Fitting an antibody to a mixed surface on a Campylobacter jejuni protein

This site asks a binder to cover nonpolar patches while accommodating the hydroxyls, amides and opposite charges scattered among them. The target is a Gfo/Idh/MocA family protein from Campylobacter jejuni, possibly one domain of it, and the binder is an antibody Fv. All structures and binding outcomes here are computed predictions rather than experimental measurements.

Target: MGNVAFLGAGAIASKVAPMLKQAGFTPYAVGSLSNAKEFASAYGFSKFYTNYEELVKDENIDLVYINTPHSLHYSHIKLCLQNAKMCFVKSLLH

Starting antibody: VH: EVQLQQSGPELVKPGASVKISCKASGYDIEELEMNWMKQSPEKSLEWIGEIDPDIGDTTDNQKFKAKATLTVDKSSSTAYMQLKSLTSEDSAVYYCARSFLTYWGQGTSVTVSS VL: DIVLTQSPASLAVSLGQRATISCRASESLSDVRSKHMQWYQQKPGQPPKVLIYALSNLKSGVPARFSGSGSGTDFSLNIHPVEEDDIAMYFCQQGGYYPHTFGGGTKLEIK

Modelled complex:
């Protein structure tokens, strides 16, 4: 199955993370500016990054799920595509 | 280092409102949700709710939905909780904390005089 | 709502011995939800201080004599060896389900 990386490690990301294994994906890496290590430990990600540019260069990542602030989504989608990563963006939950 | 600095103690009359501030430093306030808790002397800690500081959406404990309103001012890196229609049951220490509750403010004492 | 029931409500332990504080959830938590179980220490006049985050991870600066564990409905905080500085209230907290909930607390004393 595919190795998934998260950009962003907030409350919405914590809701999605348990669904990865149920869907047959591997929680591989998480990137966050300030809590990546704690989030990786909580949800069983093998790696963490505090620099998104380094995360997207990791050759073992098959898919990136973007959970960052809305205002940054365009730049984060661009970053993923420039590094040949397929990505999905968090949906708004209400 | 992550720090959350709350506003000072409040002494208020029944029926009034109070607005508690929580100023974040050491990280970008947009990055993570801000949570609020109540602690009264006779009760354990209760989670009031959390706010997504980027879009302003909240997830509220239903018990507090009519009592508390959560907001964020991103330009000042400050979260707010307004408590309205105060009664003696609202006398407590109130805390802000960043998701996942690993960094807490110092607390704000609210005393409702009756 | 997930109710967390702590036991005992009060615990007196000799210096150097082991203190075990129990936290029972009202519903069985999956392994993933259990990763949101946390433990806090609170001394009078202070905010809660996180000791254990994400079930069993020791917060930076917290002595290794603290440990957290558990699964399903049964979770515990262990303190070994107990030191005088450990006199405090202790709370468990679950963040796996909304609303987040806390245990009622356990007072630790030295006998």
């Amino acid at each position: 199955m595919g190795n998934v990386a998260f950009l962003g490690a907030g409350a919405i990301a914590s809701k999605v993370a348990p669904m990865l294994k149920q869907a047959g994906f591997t929680p591989y890496a998480v990137g966050s500016l300030s809590n990546a290590k704690e989030f990786a430990s909580a949800y069983g990600f093998s790696k963490f990054y505090t620099n998104y540019e380094e995360l997207v260069k990791d050759e073992n990542i098959d898919l990136v799920y973007i959970n960052t602030p809305h205002s940054l989504h365009y730049s984060h989608i661009k970053l993923c595509l420039q590094n040949a990563k397929m990505c999905f963006v968090k949906s708004l939950l209400h | 280092e992550v720090q959350l600095q709350q506003s000072g103690p409040e002494l208020v009359k029944p029926g009034a409102s109070v607005k508690i501030s929580c100023k974040a430093s050491g990280y970008d306030i947009e990055e993570l949700e801000m949570n609020w808790m109540k602690q009264s002397p006779e009760k354990s800690l209760e989670w009031i709710g959390e706010i997504d500081p980027d879009i302003g959406d909240t997830t509220d404990n239903q018990k507090f939905k009519a009592k508390a309103t959560l907001t964020v001012d991103k330009s000042s890196s400050t979260a707010y909780m307004q408590l309205k229609s105060l009664t003696s049951e609202d006398s407590a220490v109130y805390y802000c904390a960043r998701s996942f509750l690993t960094y807490w403010g110092q607390g704000t004492s609210v005393t409702v005089s009756s | 709502d997930i109710v967390l029931t702590q036991s005992p409500a009060s615990l007196a332990v000799s210096l150097g011995q082991r203190a075990t504080i129990s936290c029972r959830a009202s519903e069985s938590l999956s392994d993933v939800r259990s990763k949101h179980m946390q433990w806090y220490q609170q001394k009078p006049g202070q905010p809660p201080k996180v000791l254990i985050y994400a079930l069993s991870n020791l917060k930076s600066g917290v002595p290794a004599r603290f440990s957290g564990s558990g699964s399903g409905t049964d979770f515990s905080l262990n303190i070994h060896p107990v030191e005088e500085d450990d006199i405090a209230m202790y709370f468990c907290q679950q963040g796996g389900y909304y609303p987040h909930t806390f245990g009622g607390g356990t007072k630790l004393e030295i006998k």

Numbering is sequential along each chain. Antibody residues are marked HC (heavy chain) or LC (light chain), and unmarked residues belong to the target.

The first design combined HC L32N/D54T/F100W. In CDR-H1, HC L32 grazed A9, G10, S34 and N35. HC D54 in CDR-H2 lay against P69 and H70, hydrogen bonding to the H70 backbone, and HC F100 in CDR-H3 rested on G10, S14 and F39. The design ranked far worse than the start. No reliable pose emerged, so the loss could not be traced to one substitution.

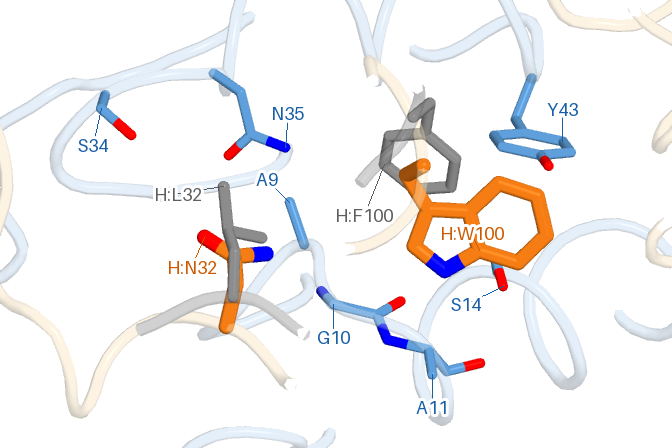
HC F100W and L32N near G10, S14, S34 and N35, with old side chains gray, new ones orange and target residues blue. Each close-up shows one of several predicted models, with close polar atoms joined by dashes; a bond that most other predictions lack is treated as absent in the text.

Next came HC E33Q with LC H36L. The glutamate touched A11 and hydrogen bonded to its backbone, while the CDR-L1 histidine contacted and hydrogen bonded to Y43. Predicted affinity rose sharply, making this the best design so far. HC Q33 kept the A11 contacts and added a hydrogen bond to S14, and LC L36 packed against A42 and Y43. The pose shifted: HC E31 lost several hydrogen bonds, but HC D52 reached A11, HC D54 formed a salt bridge with K90, and HC T59 hydrogen bonded to K15. An amide can both donate and accept hydrogen bonds, and leucine suits a nonpolar patch, so either substitution could have helped.

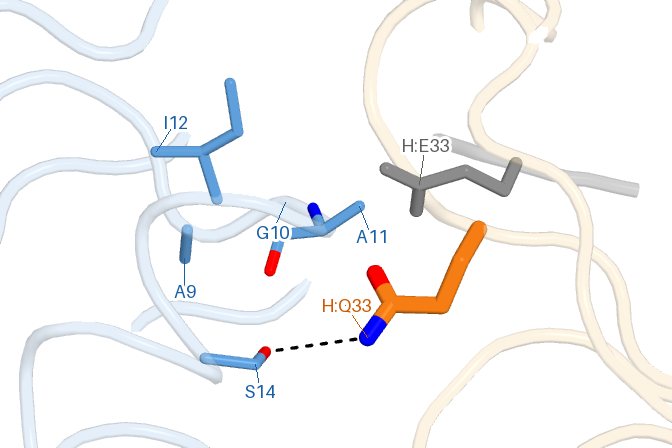
HC E33Q beside G10, A11, I12 and S14.

On that new background, HC F100N was paired with LC Y53L. The phenylalanine now sat against E38, F39, A42 and Y43, and the framework tyrosine against E38. Predicted affinity fell steeply. HC N100 hydrogen bonded to S14 and LC L53 touched E38 and A42, but the pose moved and HC Q33 lost its own bond to S14. Giving up nonpolar packing at HC 100 may have contributed.

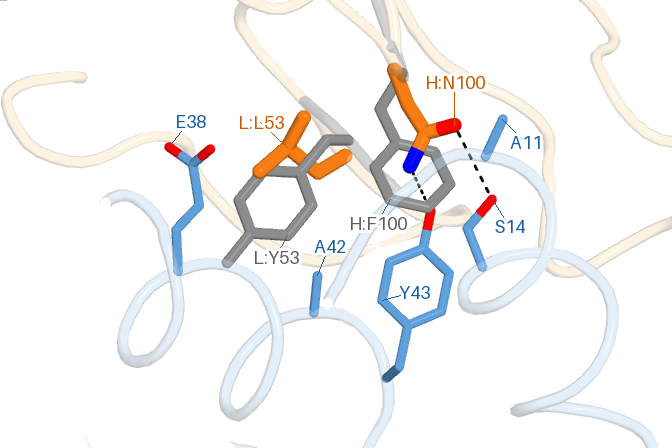
HC F100N and LC Y53L near S14, E38, A42 and Y43, with the old binder overlaid on the new pose.

LC N57E changed a CDR-L2 residue that only brushed S41. This design ranked better and was carried forward. The glutamate packed against S41, and HC S99 gained a hydrogen bond to N35. The glutamate's extra length probably improved its reach, and no salt bridge appeared to credit its charge.

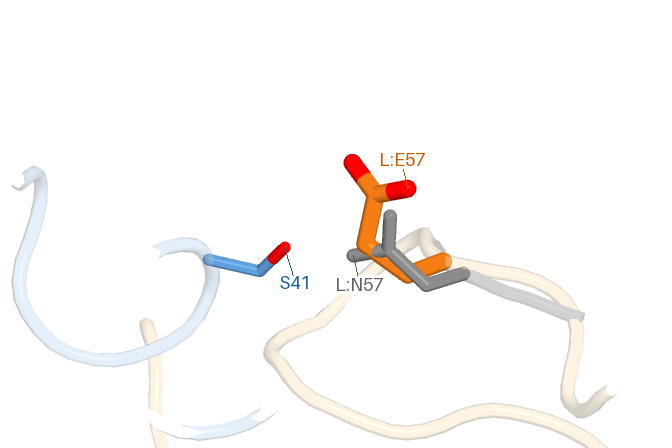
LC N57E next to S41.

HC R98S shortened an arginine at the base of CDR-H3 that made slight contact with S34 and N35. The substitution was expected to reduce affinity greatly, and the complex could not be modelled with confidence. Such light contacts hardly explain that, although the arginine may have supported the loop's shape.

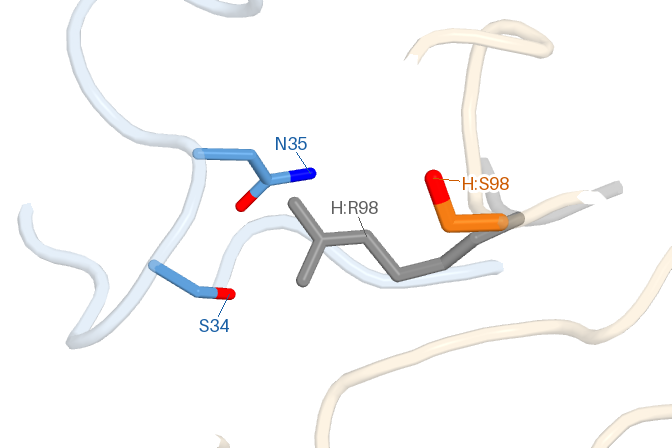
HC R98S near S34 and N35.

HC D28Y/E30L replaced two CDR-H1 acids, the first without a steady contact and the second lying on P69. Predicted affinity was essentially unchanged, and the pair was not kept. Both new side chains touched P69, so more nonpolar contact there apparently added little.

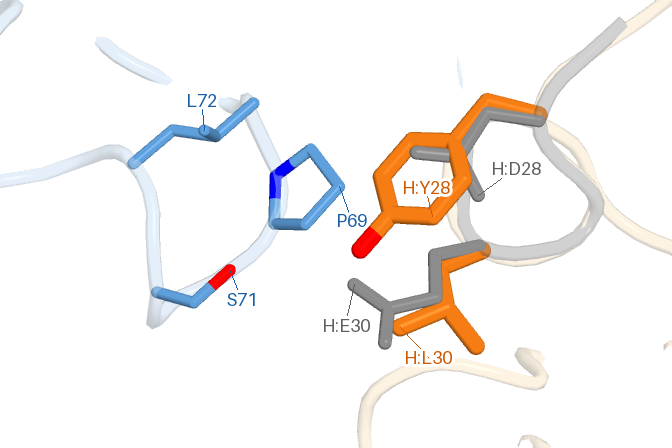
HC D28Y and E30L around P69, S71 and L72.

In HC Q33K/T102G, the glutamine had been bonding to A11 and S14, and the CDR-H3 threonine had packed against and hydrogen bonded to E38. The design ranked much worse, with no trustworthy pose. Lysine cannot accept a hydrogen bond and glycine has no side chain to offer E38, so both were plausible causes.

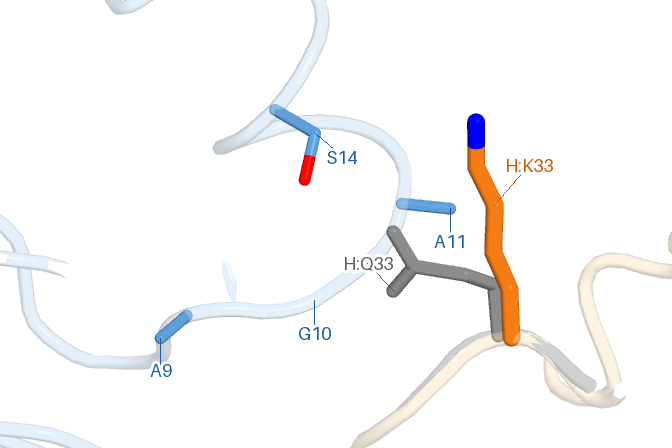
HC Q33K beside G10, A11 and S14.

Another design joined HC T59R/T102N with LC E57S, altering the partners of K15, E38 and S41, respectively. Its predicted affinity was far lower. HC R59 put a positive charge near K15, which was probably repulsive, while HC N102 and LC S57 barely reached their neighbours. The salt bridge from LC K59 to E38 also disappeared, as did the packing of LC Y98 on K15.

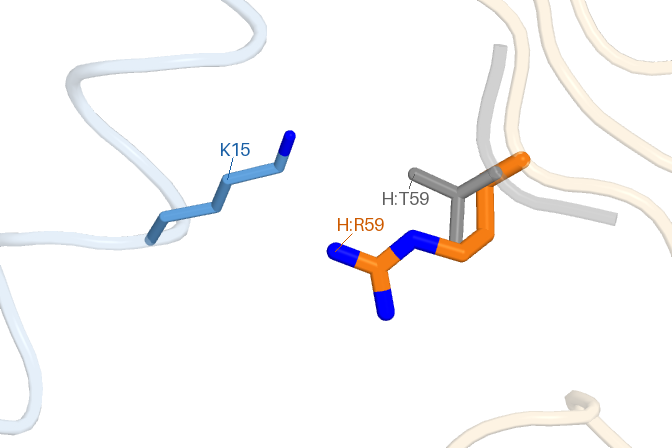
HC T59R next to K15.

HC D52Q/Y103R was tried with LC A54P. HC D52 touched A11, HC Y103 skimmed E38, and LC A54 fitted against S41 and A42. Predicted affinity dropped heavily. Without a dependable pose the cause stayed unclear, though proline could have strained CDR-L2.

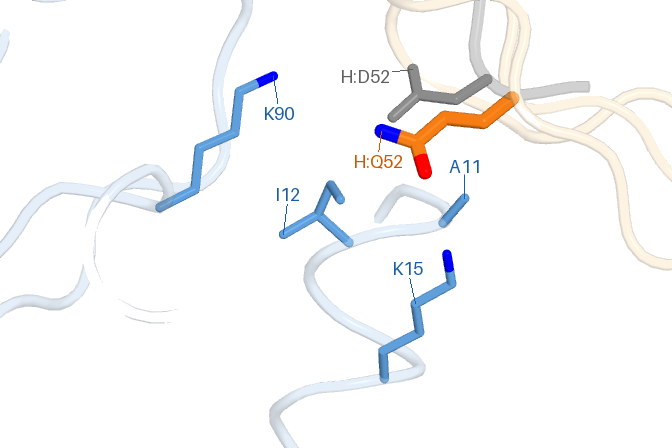
HC D52Q among A11, I12, K15 and K90.

HC E31R/L32V/F100K altered a glutamate that touched L33 and bonded to S34, a leucine resting on N35, and the phenylalanine against the E38 to Y43 stretch. This ranked far worse and gave no convincing pose. Placing lysine near F39 and A42 may have been costly, but the charge reversal at HC 31 could also have mattered.

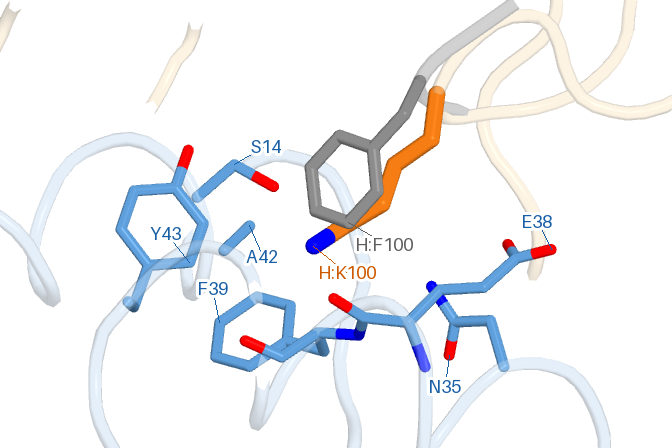
HC F100K near E38, F39, A42 and Y43, with the variant overlaid on the earlier design's pose.

HC E30T/T102S with LC K35R changed the residue on P69, the threonine bonded to E38, and a lysine grazing S41 and A42. Predicted affinity fell. HC T30 and LC R35 behaved like their predecessors, but HC S102 made no steady contact. That suggests threonine's methyl group helped hold its hydroxyl against E38.

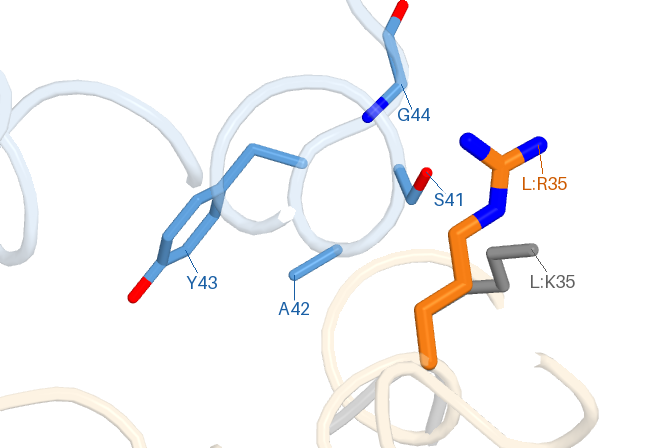
LC K35R near S41, A42 and Y43.

HC E30L was then made alone, at the position lying on P69. It ranked about the same and was not adopted. Leucine made the same contact, suggesting that this spot was indifferent to charge.

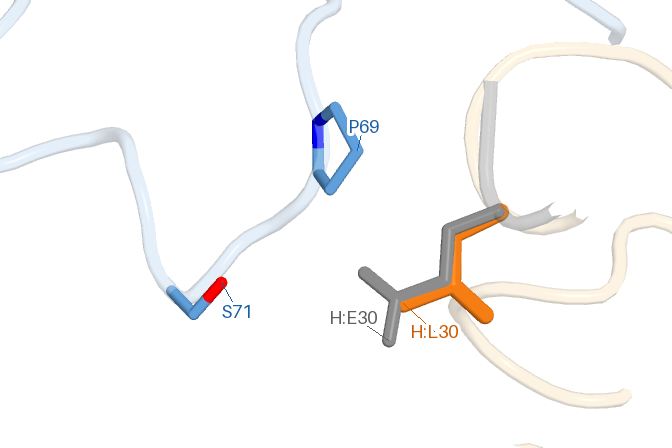
HC E30L beside P69 and S71.

HC E30L/F100L was combined with LC V32G. The old side chains packed on P69, the E38 to Y43 stretch, and P18, respectively. Predicted affinity was higher, and this became the best design so far. HC L30 stayed on P69, HC L100 packed only on E38, and LC G32 just skimmed P18 and Y43. Since HC E30L alone had been neutral, the gain probably involved one or both of the others. The thinner contacts did not explain it, though smaller residues may have eased crowding.

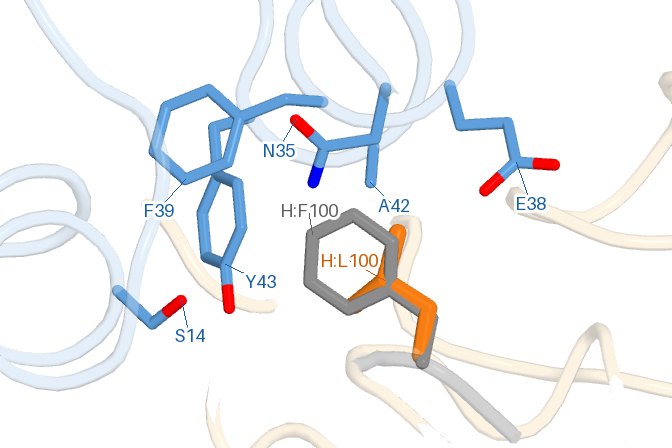
HC F100L near E38, F39, A42 and Y43.

From there, HC R98A/T102E/Y103T replaced the arginine near S34 and N35, the threonine bonded to E38, and the tyrosine grazing E38. The set was expected to reduce affinity substantially. HC A98 and HC T103 had no steady contacts, and HC E102 only brushed N35. HC Y27 picked up L33 and S34, but HC E31 and HC L32 lost their hold on S34 and N35. An acid was probably a poor partner for E38, and losing the arginine may again have unsettled the loop.

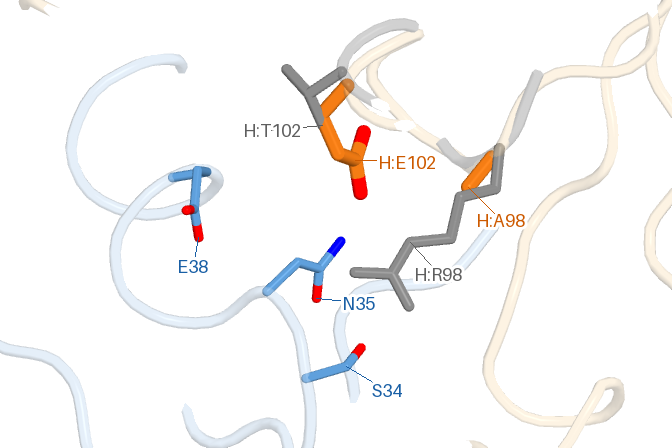
HC T102E and R98A near S34, N35 and E38.

LC Y53E replaced the tyrosine lying against E38, and the design ranked worse. The new carboxylate sat close to that of E38, LC K59 lost its salt bridge, and LC E57 left S41. Repulsion likely outweighed a new contact between HC L100 and Y43.

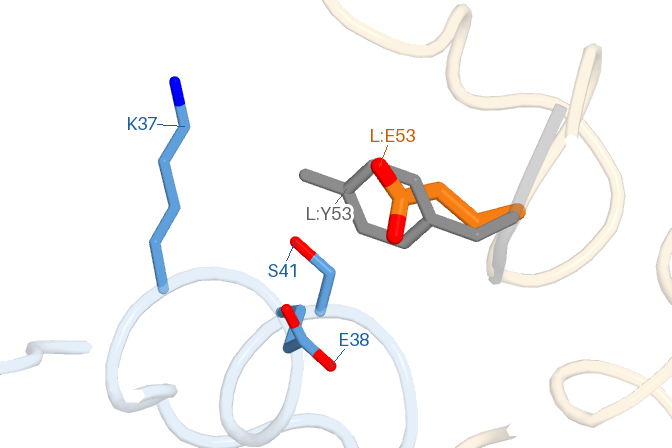
LC Y53E near K37, E38 and S41.

HC E31Y with LC Y53H/A54L changed the residues contacting S34, E38 and the S41/A42 pair, respectively. Predicted affinity was much lower, and no credible pose was found. Leucine may have been too bulky for the alanine's space, but the substitutions could not be separated.

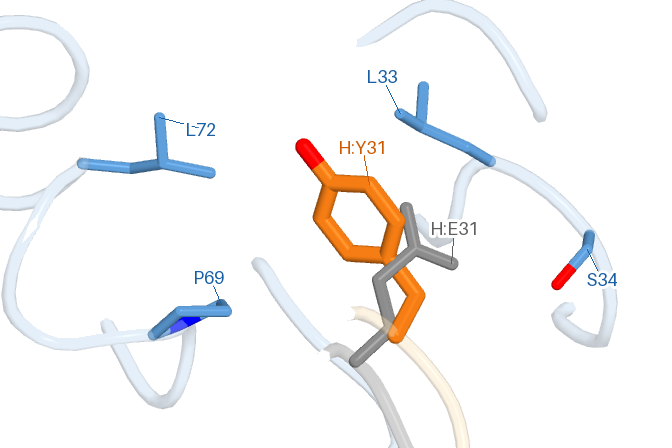
HC E31Y among L33, S34, P69 and L72.

The best design overall carried HC E30L/E33Q/F100L and LC V32G/H36L/N57E. It ranked far better than the start, with a confidently modelled interface.

Final antibody: VH: EVQLQQSGPELVKPGASVKISCKASGYDILELQMNWMKQSPEKSLEWIGEIDPDIGDTTDNQKFKAKATLTVDKSSSTAYMQLKSLTSEDSAVYYCARSLLTYWGQGTSVTVSS VL: DIVLTQSPASLAVSLGQRATISCRASESLSDGRSKLMQWYQQKPGQPPKVLIYALSELKSGVPARFSGSGSGTDFSLNIHPVEEDDIAMYFCQQGGYYPHTFGGGTKLEIK

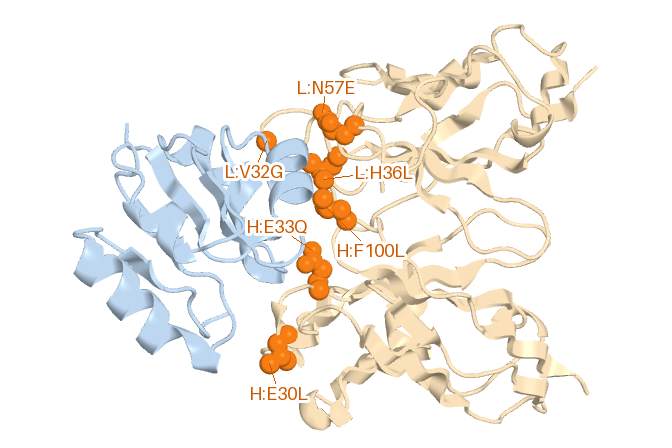
The final complex, with the target pale blue, the binder pale orange and side chains that differ from the start as orange spheres.

For this target, the predictions favored a neutral amide at HC 33 for A11 and S14, together with leucine at LC 36 for A42 and Y43. Around E38 they favored threonine at HC 102, tyrosine at LC 53, lysine at LC 59 and a moderately sized nonpolar residue at HC 100, with glutamate at LC 57 and a small LC 54 against S41. The best design also kept HC E31 on S34, HC D54 on H70 and K90, and HC T59 on K15, while HC 30 tolerated either an acid or leucine. The predictions argued against acids beside E38, positive charge beside K15, polar residues at HC 100 and shortening HC R98, although several of these preferences rested on combined substitutions.